Side-chain replacements in an antibody Fv modelled against a cyanobacterial plasmid stabilization protein

Target, a plasmid stabilization system protein from Cyanophyceae: MEVQFSKRAVRFLKKQDAKTADRIRQKILQLQSMLEVEGVIPFNELDIKKLKGQWDGYFRLRIGQIRVIFTVVAGEIEVLLIYDIDVRGSVYE

Starting Fv: VH: EVQLVESGGGLVKPGGSLKLSCAASGFTFDIYQSSWVRQSPEKRLEWVAEVWFNGSKKYYPDTLTGRFTISRDNAKNTLYLEMTSLRSEDTAMYYCASRVSGEYYWGQGTLVTVSA VL: DIVMTQSPSSLAVSVGEKVTMSCRSSQSYSSGNFLGNFLAWFQQKPGQSPKMLIYWASRRASGVPDRFTGSGSGTDFTLTISSVQAEDLAVYYCKQLKPGGTFGGGTKLEIK

Predicted structure:
Amino acid sequence: MEVQFSKRAVRFLKKQDAKTADRIRQKILQLQSMLEVEGVIPFNELDIKKLKGQWDGYFRLRIGQIRVIFTVVAGEIEVLLIYDIDVRGSVYE
Amino acid sequence: EVQLVESGGGLVKPGGSLKLSCAASGFTFDIYQSSWVRQSPEKRLEWVAEVWFNGSKKYYPDTLTGRFTISRDNAKNTLYLEMTSLRSEDTAMYYCASRVSGEYYWGQGTLVTVSA
Amino acid sequence: DIVMTQSPSSLAVSVGEKVTMSCRSSQSYSSGNFLGNFLAWFQQKPGQSPKMLIYWASRRASGVPDRFTGSGSGTDFTLTISSVQAEDLAVYYCKQLKPGGTFGGGTKLEIK
Repeated sequence: MEVQFSKRAVRFLKKQDAKTADRIRQKILQLQSMLEVEGVIPFNELDIKKLKGQWDGYFRLRIGQIRVIFTVVAGEIEVLLIYDIDVRGSVYE
Repeated sequence: EVQLVESGGGLVKPGGSLKLSCAASGFTFDIYQSSWVRQSPEKRLEWVAEVWFNGSKKYYPDTLTGRFTISRDNAKNTLYLEMTSLRSEDTAMYYCASRVSGEYYWGQGTLVTVSA
Repeated sequence: DIVMTQSPSSLAVSVGEKVTMSCRSSQSYSSGNFLGNFLAWFQQKPGQSPKMLIYWASRRASGVPDRFTGSGSGTDFTLTISSVQAEDLAVYYCKQLKPGGTFGGGTKLEIK
């Protein structure tokens, strides 16, 4: 299984300090590993919410103040967006 | 109330085909991994197919030689097992199952008998 | 496929006794940087469908009594019933919850 990152998600990761970026990567790796093993989104093991409305089919992983918006397509995780809730305005461009 | 209800079992001759269905209700089926598990007359349990919650990956044991196909229709809350080239050793009770971490639901099973 | 070997194949005990049964897998599972004990125990009472008791080697499923304890890691796993009750008459199966993990052959528990 692979994890695909949008250009916007890559830019966010590059702007983070090494400790924060590592925290995000480790949580995404945990998501990947659990999905691979169980074939489900690990709602009970990670802080994940299924999104509704215009975001139907997407999920939000919470890592402290960081939010990761992702979906699962063709057996792969696609990370659409990563943002800090303290900078929420820039996320809704 | 959680329910998984299998149907489509019956008597079939060797070389024949069957399609099993499983109707899910009482839970959010489209976030659960689903599978078919069979139990032989000797009470051995064997998983025969698994599919991710959204249908995007499917798994089969090496021993089944590609004769079985799992699929799901999340809009209808239904799981399917298509079986072809059936053999006498495929005679079993076939259970539908759905799971997430910590929860594992089983149906009551549907009997498939393969006999000349 | 992962082969699961259970022992003993059967045992009989009196109500109130402690029971221990084992499950051994042919290989342990890991995925990426995650090394998990994705081992589950199932109970099947006469005439019923199986029911999960334990997942992830040691976590009790909802509604499972405290007398059921799972332990072990890697390739060696144990289910313990601390004080057997009459309603525990069943066959107990183990399985790794990953694709390719097979069910064990079962341990039949009888009550004297």

The site centred on a helical stretch bearing M34, L35, V37 and E38, followed by a loop beginning with G39, V40 and I41. It extended to F43, E45, the strand residues K50 and V72, and the loop at A74 and G75. Initially, the light chain lay mainly against the helix, CDR-H1 reached V40, F43 and K50, CDR-H2 covered the surface around V72, and CDR-H3 met E38 and E45.

Binder residues carry the prefix H: (heavy) or L: (light), target residues are unprefixed, and numbering is sequential along each chain. All structures and binding effects described here were computed, not measured. Each candidate was built on the current lead, initially the starting Fv, and compared with it.

(1) H:S56G/L:F38Y improved predicted binding. In CDR-H2, glycine gave up the serine's hydrogen bond to the G75 backbone and only grazed A74 and G75. In CDR-L1, tyrosine kept the aromatic contact with V37 and also reached E38, where a hydroxyl-bearing ring may suit the partly polar surface. L:P99 came against V37, while H:S101 lost a backbone hydrogen bond to N44. The pair, whose effects could not be separated, was carried forward.

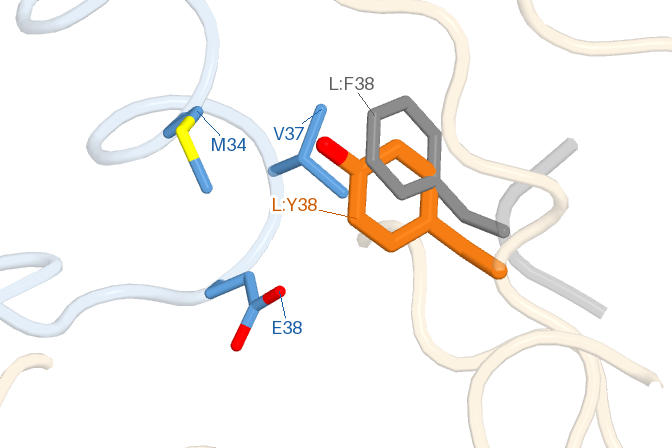
L:F38Y near M34, V37 and E38, with the old side chain gray, the new one orange and target residues blue. The close-ups each come from a single predicted structure, whose polar contacts are dashed; a bond that most other predictions lack is treated as absent in the text.

(2) The H:G56D variant was assessed next, and its computed binding was far weaker than that of the current lead. Glycine had sat lightly against A74 and G75, whereas with aspartate the complex could not be modelled reliably. The contacts therefore offered no explanation, and glycine was retained.

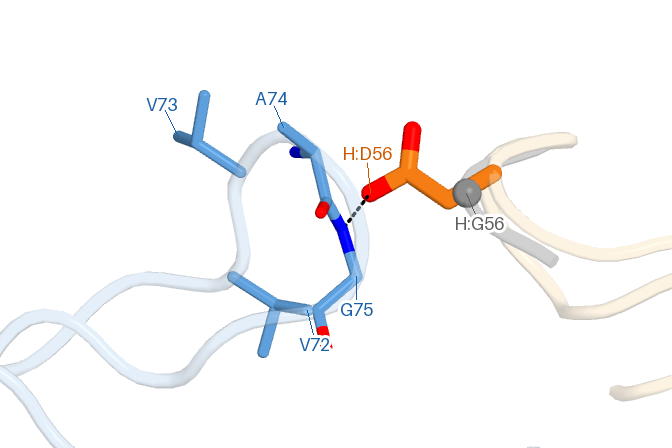
H:G56D beside V72, V73, A74 and G75.

(3) Once L:P99L was introduced in CDR-L3, the modelled interaction strengthened. Proline had touched V37; leucine lay against both V37 and E38 and formed a main-chain hydrogen bond with V37. Unlike proline, leucine has a backbone NH to donate, which plausibly suited the exposed carbonyls at the end of a helix. H:Q33 gained contact with G39, although H:R99 lost its packing against E38. This candidate became the current lead.

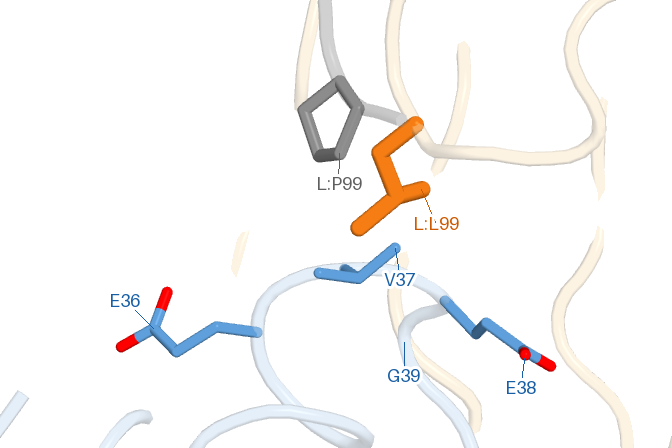
L:P99L beside E36, V37, E38 and G39.

(4) H:Y32F/H:K57R probably left the binder holding the target much less tightly, according to the prediction. H:Y32 in CDR-H1 had brushed V40, and H:K57 in CDR-H2 had formed a salt bridge with E36 and touched G75. Neither new residue kept a stable contact. The Fv shifted, separating H:F53 from V40 and L:F34 from Q30. The loss could not be assigned to either replacement, and both were dropped.

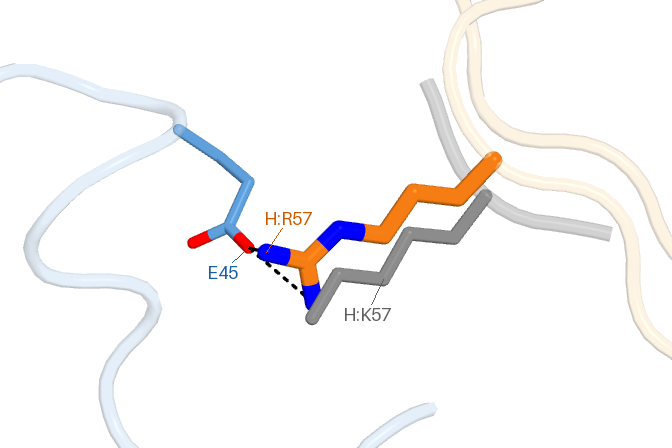
H:K57R with E45, the previous binder superposed on the new pose.

(5) In the H:S101Y variant, the predicted hold on the target was far weaker. This CDR-H3 serine had lain at the margin of N44 and E45, and the tyrosine variant yielded no dependable binding geometry. A bulky ring may have lacked room beside these polar residues. Serine was kept.

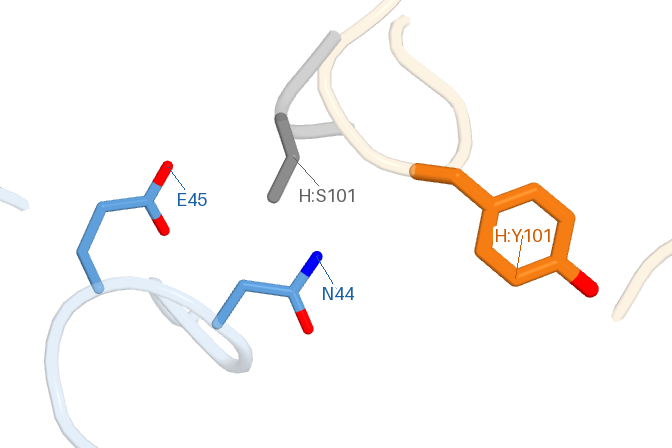
H:S101Y near N44 and E45, the variant superposed on the earlier pose.

(6) H:G56D/H:K57R/L:Y29F improved modelled binding. Where glycine had made only glancing contact, aspartate lay against A74 and G75 and hydrogen-bonded to their backbone, as a carboxylate can with a loop's exposed amides. Arginine exchanged the lysine's E36 salt bridge for a hydrogen bond to the G75 backbone. L:F29 in CDR-L1 preserved the contact with V37, while H:N54 lost a bond to the A74 backbone. All three replacements were carried forward. Both heavy-chain changes had appeared in unfavourable candidates (2 and 4), so their effects seemed to depend on context, perhaps on each other.

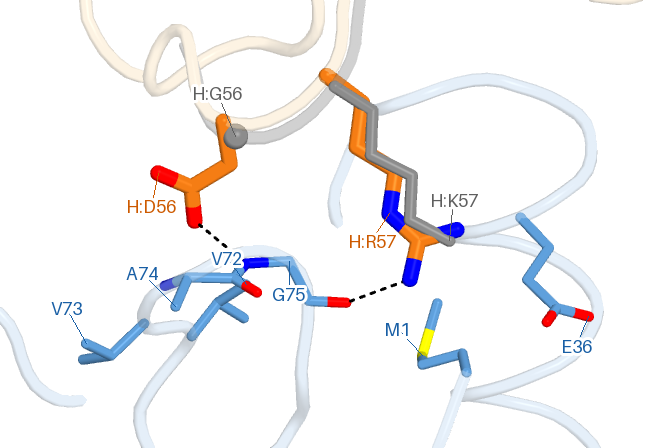
H:G56D/H:K57R with M1, E36, V72, V73, A74 and G75.

(7) For H:Y32F/L:K98E, computed binding was far weaker than that of the current lead. H:Y32 had only skimmed V40, as L:K98 in CDR-L3 had V37, and the variant could not be placed with confidence. Charge reversal near the acidic E36 and E38 may have been costly. However, H:Y32F was also present in candidate 4, so loss of its hydroxyl remained a suspect. Neither replacement was kept.

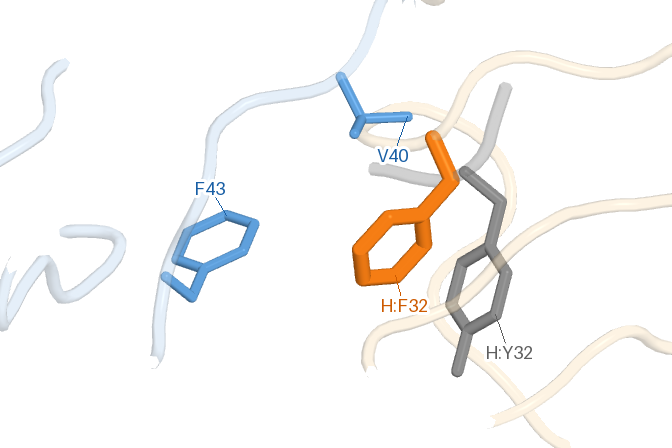
H:Y32F near V40 and F43, the variant superposed on the earlier pose.

(8) Once H:N54D/H:S101Y/L:G32A was introduced, the predicted interaction weakened sharply, and no reliable complex emerged. In the current lead, H:N54 in CDR-H2 hydrogen-bonded to the V72 backbone, H:S101 hydrogen-bonded to E45, and L:G32 in CDR-L1 grazed S33. H:S101Y had been damaging alone and may have sufficed here, leaving the other replacements unresolved. The set was discarded.

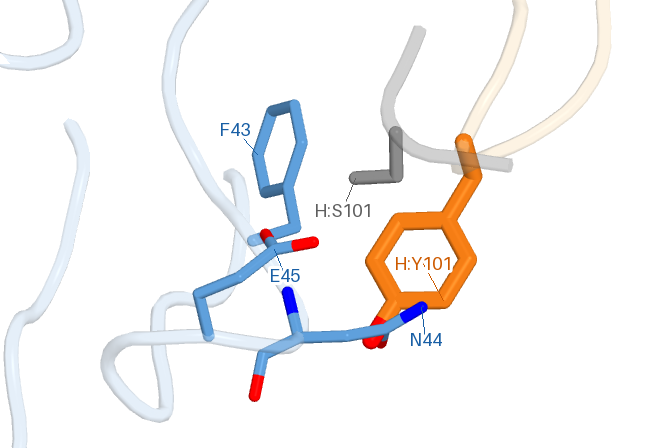
H:S101Y near F43, N44 and E45, the variant superposed on the earlier pose.

(9) L:S31D/L:W56Y/L:L97F was expected to leave the binder attached far less tightly. The backbone of L:S31 in CDR-L1 had hydrogen-bonded to S33, L:W56 in CDR-L2 had rested against M34 and E45, and L:L97 in CDR-L3 had brushed E38. A smaller ring at L:56 might have covered M34 less well, but the variant's placement was too uncertain to identify a cause. None was retained.

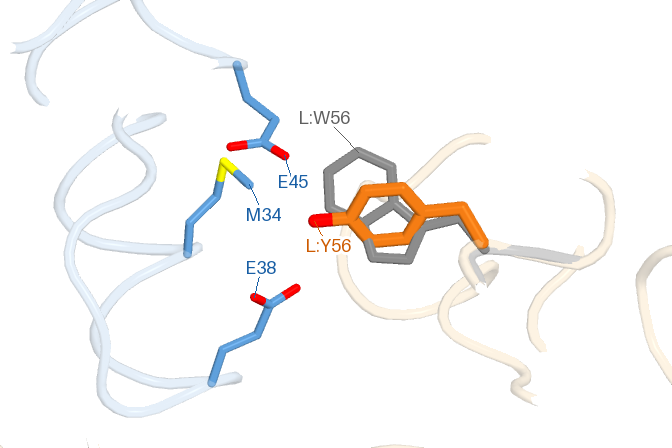
L:W56Y near M34, E38 and E45, the variant superposed on the earlier pose.

(10) In the H:F53I/H:S101A/L:G32I variant, the computed hold was far weaker. H:F53 in CDR-H2 had occupied the hydrophobic patch of L35, I41 and V72, with a main-chain hydrogen bond to G39. Isoleucine lacked its broad ring, alanine lacked the hydroxyl that had bonded to E45, and L:G32I added bulk near S33. Any of these could have contributed, and no trustworthy pose was obtained. The current lead stood.

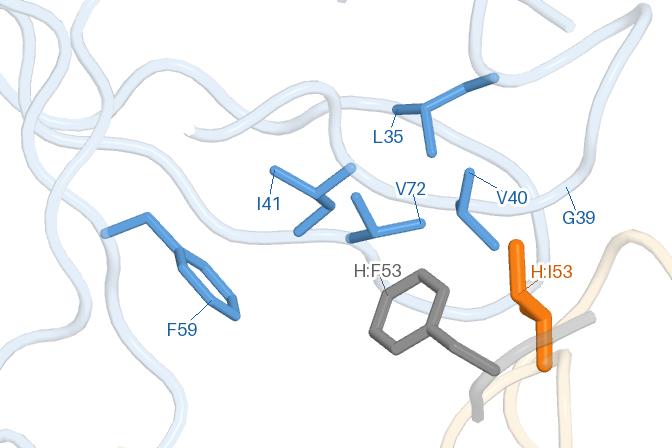
H:F53I among L35, G39, V40, I41, F59 and V72.

(11) H:Q33L had essentially no effect on predicted binding. This CDR-H1 position lay against G39 and V40 with either side chain. H:F53 gained F59 but lost L35 and its backbone bond to G39, and H:W52 also left G39. Meanwhile, H:R99 reached V40 and L:W56 hydrogen-bonded to E38. The gains and losses apparently balanced, and the replacement was not adopted at this step.

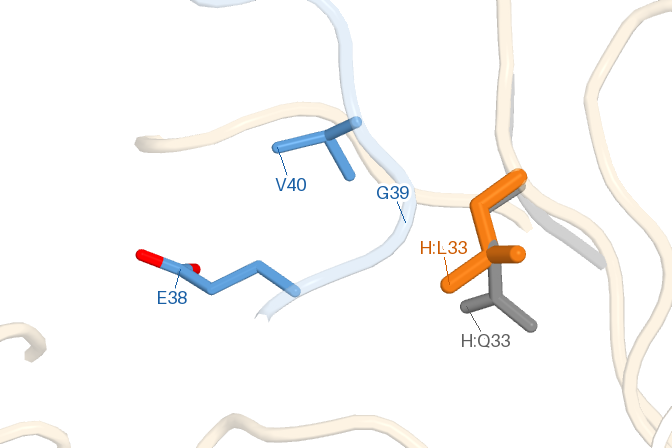
H:Q33L beside E38, G39 and V40.

(12) With H:I31E in CDR-H1, modelled binding was far weaker than that of the current lead. Isoleucine had lain against F43 and K50; glutamate still touched F43 and formed a salt bridge with K50. However, the Fv shifted, pulling H:Q33 from G39 and V40, and H:V100 from V40. The nonpolar side chain probably seated the loop better than an added ion pair did, and isoleucine was kept.

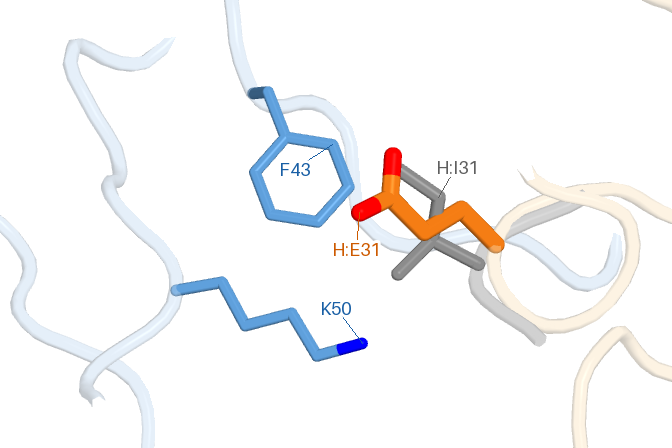
H:I31E with F43 and K50.

(13) Once H:N54Y/L:F29L was introduced, the computed interaction weakened greatly. Tyrosine touched V72 without the asparagine's bond to its backbone, and L:L29 did not maintain the contact with V37. H:F53 lost L35 and its G39 bond, and H:Q33 lost V40. New contacts from H:R99 to V40, H:S101 to the F43 backbone and L:L35 to M34 apparently did not compensate. Both replacements were dropped.

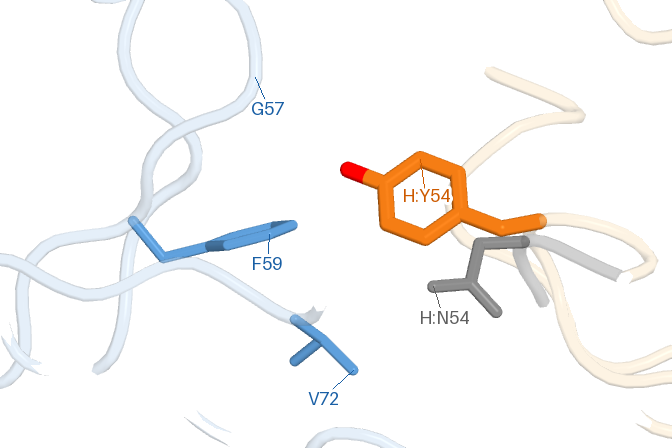
H:N54Y near G57, F59 and V72.

(14) H:N54G/H:D56L/H:R57Y probably left the binder much less tightly bound, as modelled. The original polar residues had hydrogen-bonded to the backbone of V72, A74 and G75. The variant adopted a different pose, with glycine making no lasting contact, leucine against G39, and tyrosine touching I41 and sharing a main-chain bond with G39. The polar set had likely held CDR-H2 in register, and it was retained.

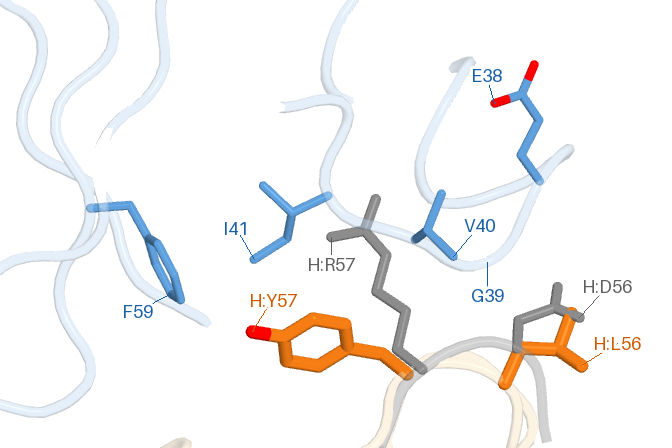
H:D56L/H:R57Y with E38, G39, V40, I41 and F59, the previous binder superposed on the new pose.

(15) In the L:F34L variant, the predicted hold on the target was far weaker. This CDR-L1 phenylalanine had spanned Q30 and M34 on the helix, and leucine gave no credible bound arrangement. Hydrophobicity alone seemed insufficient, perhaps because the reach and flat face of the ring were needed. Phenylalanine stayed.

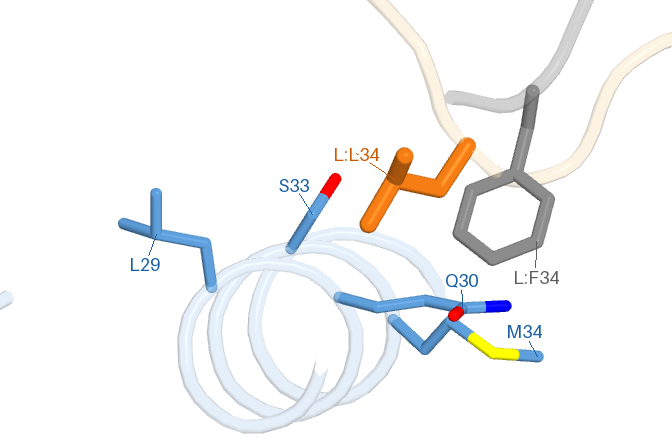
L:F34L near L29, Q30, S33 and M34, the variant superposed on the earlier pose.

(16) H:W52F/L:L99P greatly weakened computed binding. H:W52 in CDR-H2 had covered M1, L35, G39, V72 and G75, a wide surface for a smaller ring to fill. Restoring proline undid the favourable replacement of candidate 3, removing the NH that had probably bonded to V37. The variant's geometry was unresolved, and the cost of H:W52F could not be isolated. Neither was kept.

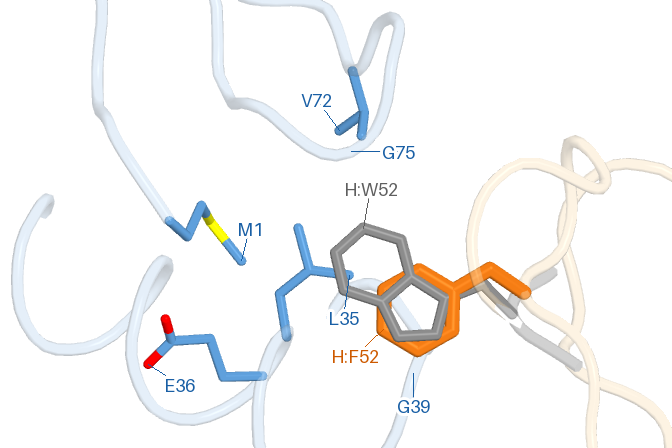
H:W52F among M1, L35, E36, G39, V72 and G75, the variant superposed on the earlier pose.

(17) For H:Q33L/H:G102S, predicted binding was stronger than that of the current lead. Leucine again lay against G39 and V40, with much the same rearrangement of H:W52, H:F53 and H:R99 as in candidate 11, and L:L35 now touched M34. Since H:Q33L alone had been neutral, the gain appeared to require H:G102S. That CDR-H3 position made no persistent target contact before or after, so serine may have acted indirectly by restraining the loop. Both were carried forward.

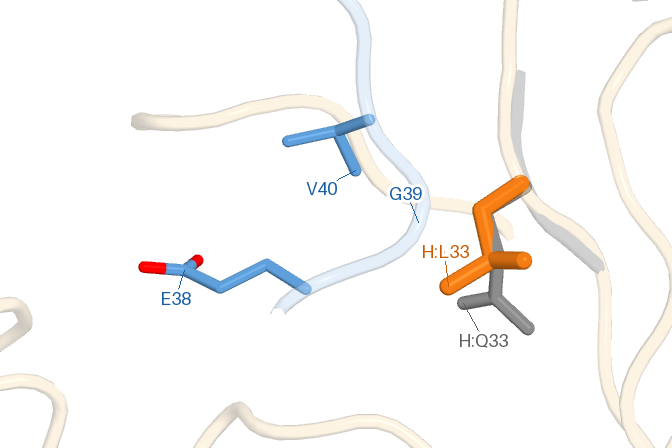
H:Q33L beside E38, G39 and V40.

(18) Once H:R99K was introduced in CDR-H3, the modelled interaction weakened. Lysine preserved the salt bridge with E38 but not the arginine's contact with V40. H:L33 also lost V40, and H:S101 lost its hydrogen bond to E45. The broad guanidinium group therefore seemed to contribute shape as well as charge, and arginine was retained.

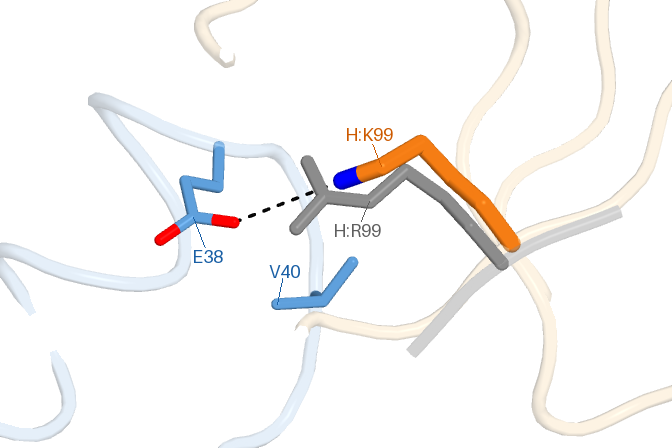
H:R99K with E38 and V40.

Candidate 17 was the best design overall, with a confidently modelled interface and far stronger predicted binding than the starting Fv. It differed from the start by H:Q33L/H:S56D/H:K57R/H:G102S/L:Y29F/L:F38Y/L:P99L.

Final Fv: VH: EVQLVESGGGLVKPGGSLKLSCAASGFTFDIYLSSWVRQSPEKRLEWVAEVWFNGDRKYYPDTLTGRFTISRDNAKNTLYLEMTSLRSEDTAMYYCASRVSSEYYWGQGTLVTVSA VL: DIVMTQSPSSLAVSVGEKVTMSCRSSQSFSSGNFLGNYLAWFQQKPGQSPKMLIYWASRRASGVPDRFTGSGSGTDFTLTISSVQAEDLAVYYCKQLKLGGTFGGGTKLEIK

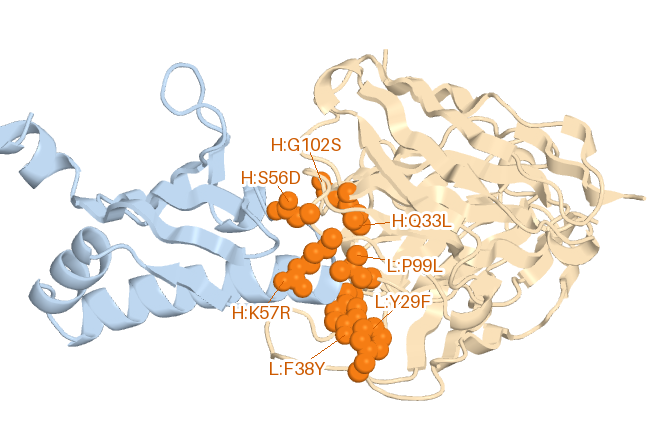
The final complex, with the target pale blue, the binder pale orange and side chains differing from the start as orange spheres.

The predictions favoured large aromatic residues on the target's nonpolar surfaces: H:W52 and H:F53 around L35, I41, F59 and V72, and L:F34 against Q30 and M34. At V37 and E38, they favoured leucine over proline at L:99, accompanied by L:Y38 and L:W56. H:I31 suited F43 beside the H:D30 salt bridge to K50, while H:33 accepted glutamine or leucine. The polar side chains favoured were arginine at H:99 for E38, a small hydroxyl at H:101 for E45, and H:N54, H:D56 and H:R57 together for the backbone from V72 to G75. Serine at H:102 was preferred alongside H:L33, despite making no steady contact.

Individually, the predictions disfavoured leucine at L:34, tyrosine at H:101, glutamate at H:31, lysine at H:99 and, in an early background with H:K57, aspartate at H:56. Smaller side chains at H:52, H:53 or L:56, and phenylalanine at H:32, fared poorly but were tested only in combinations, so the case against them was less direct.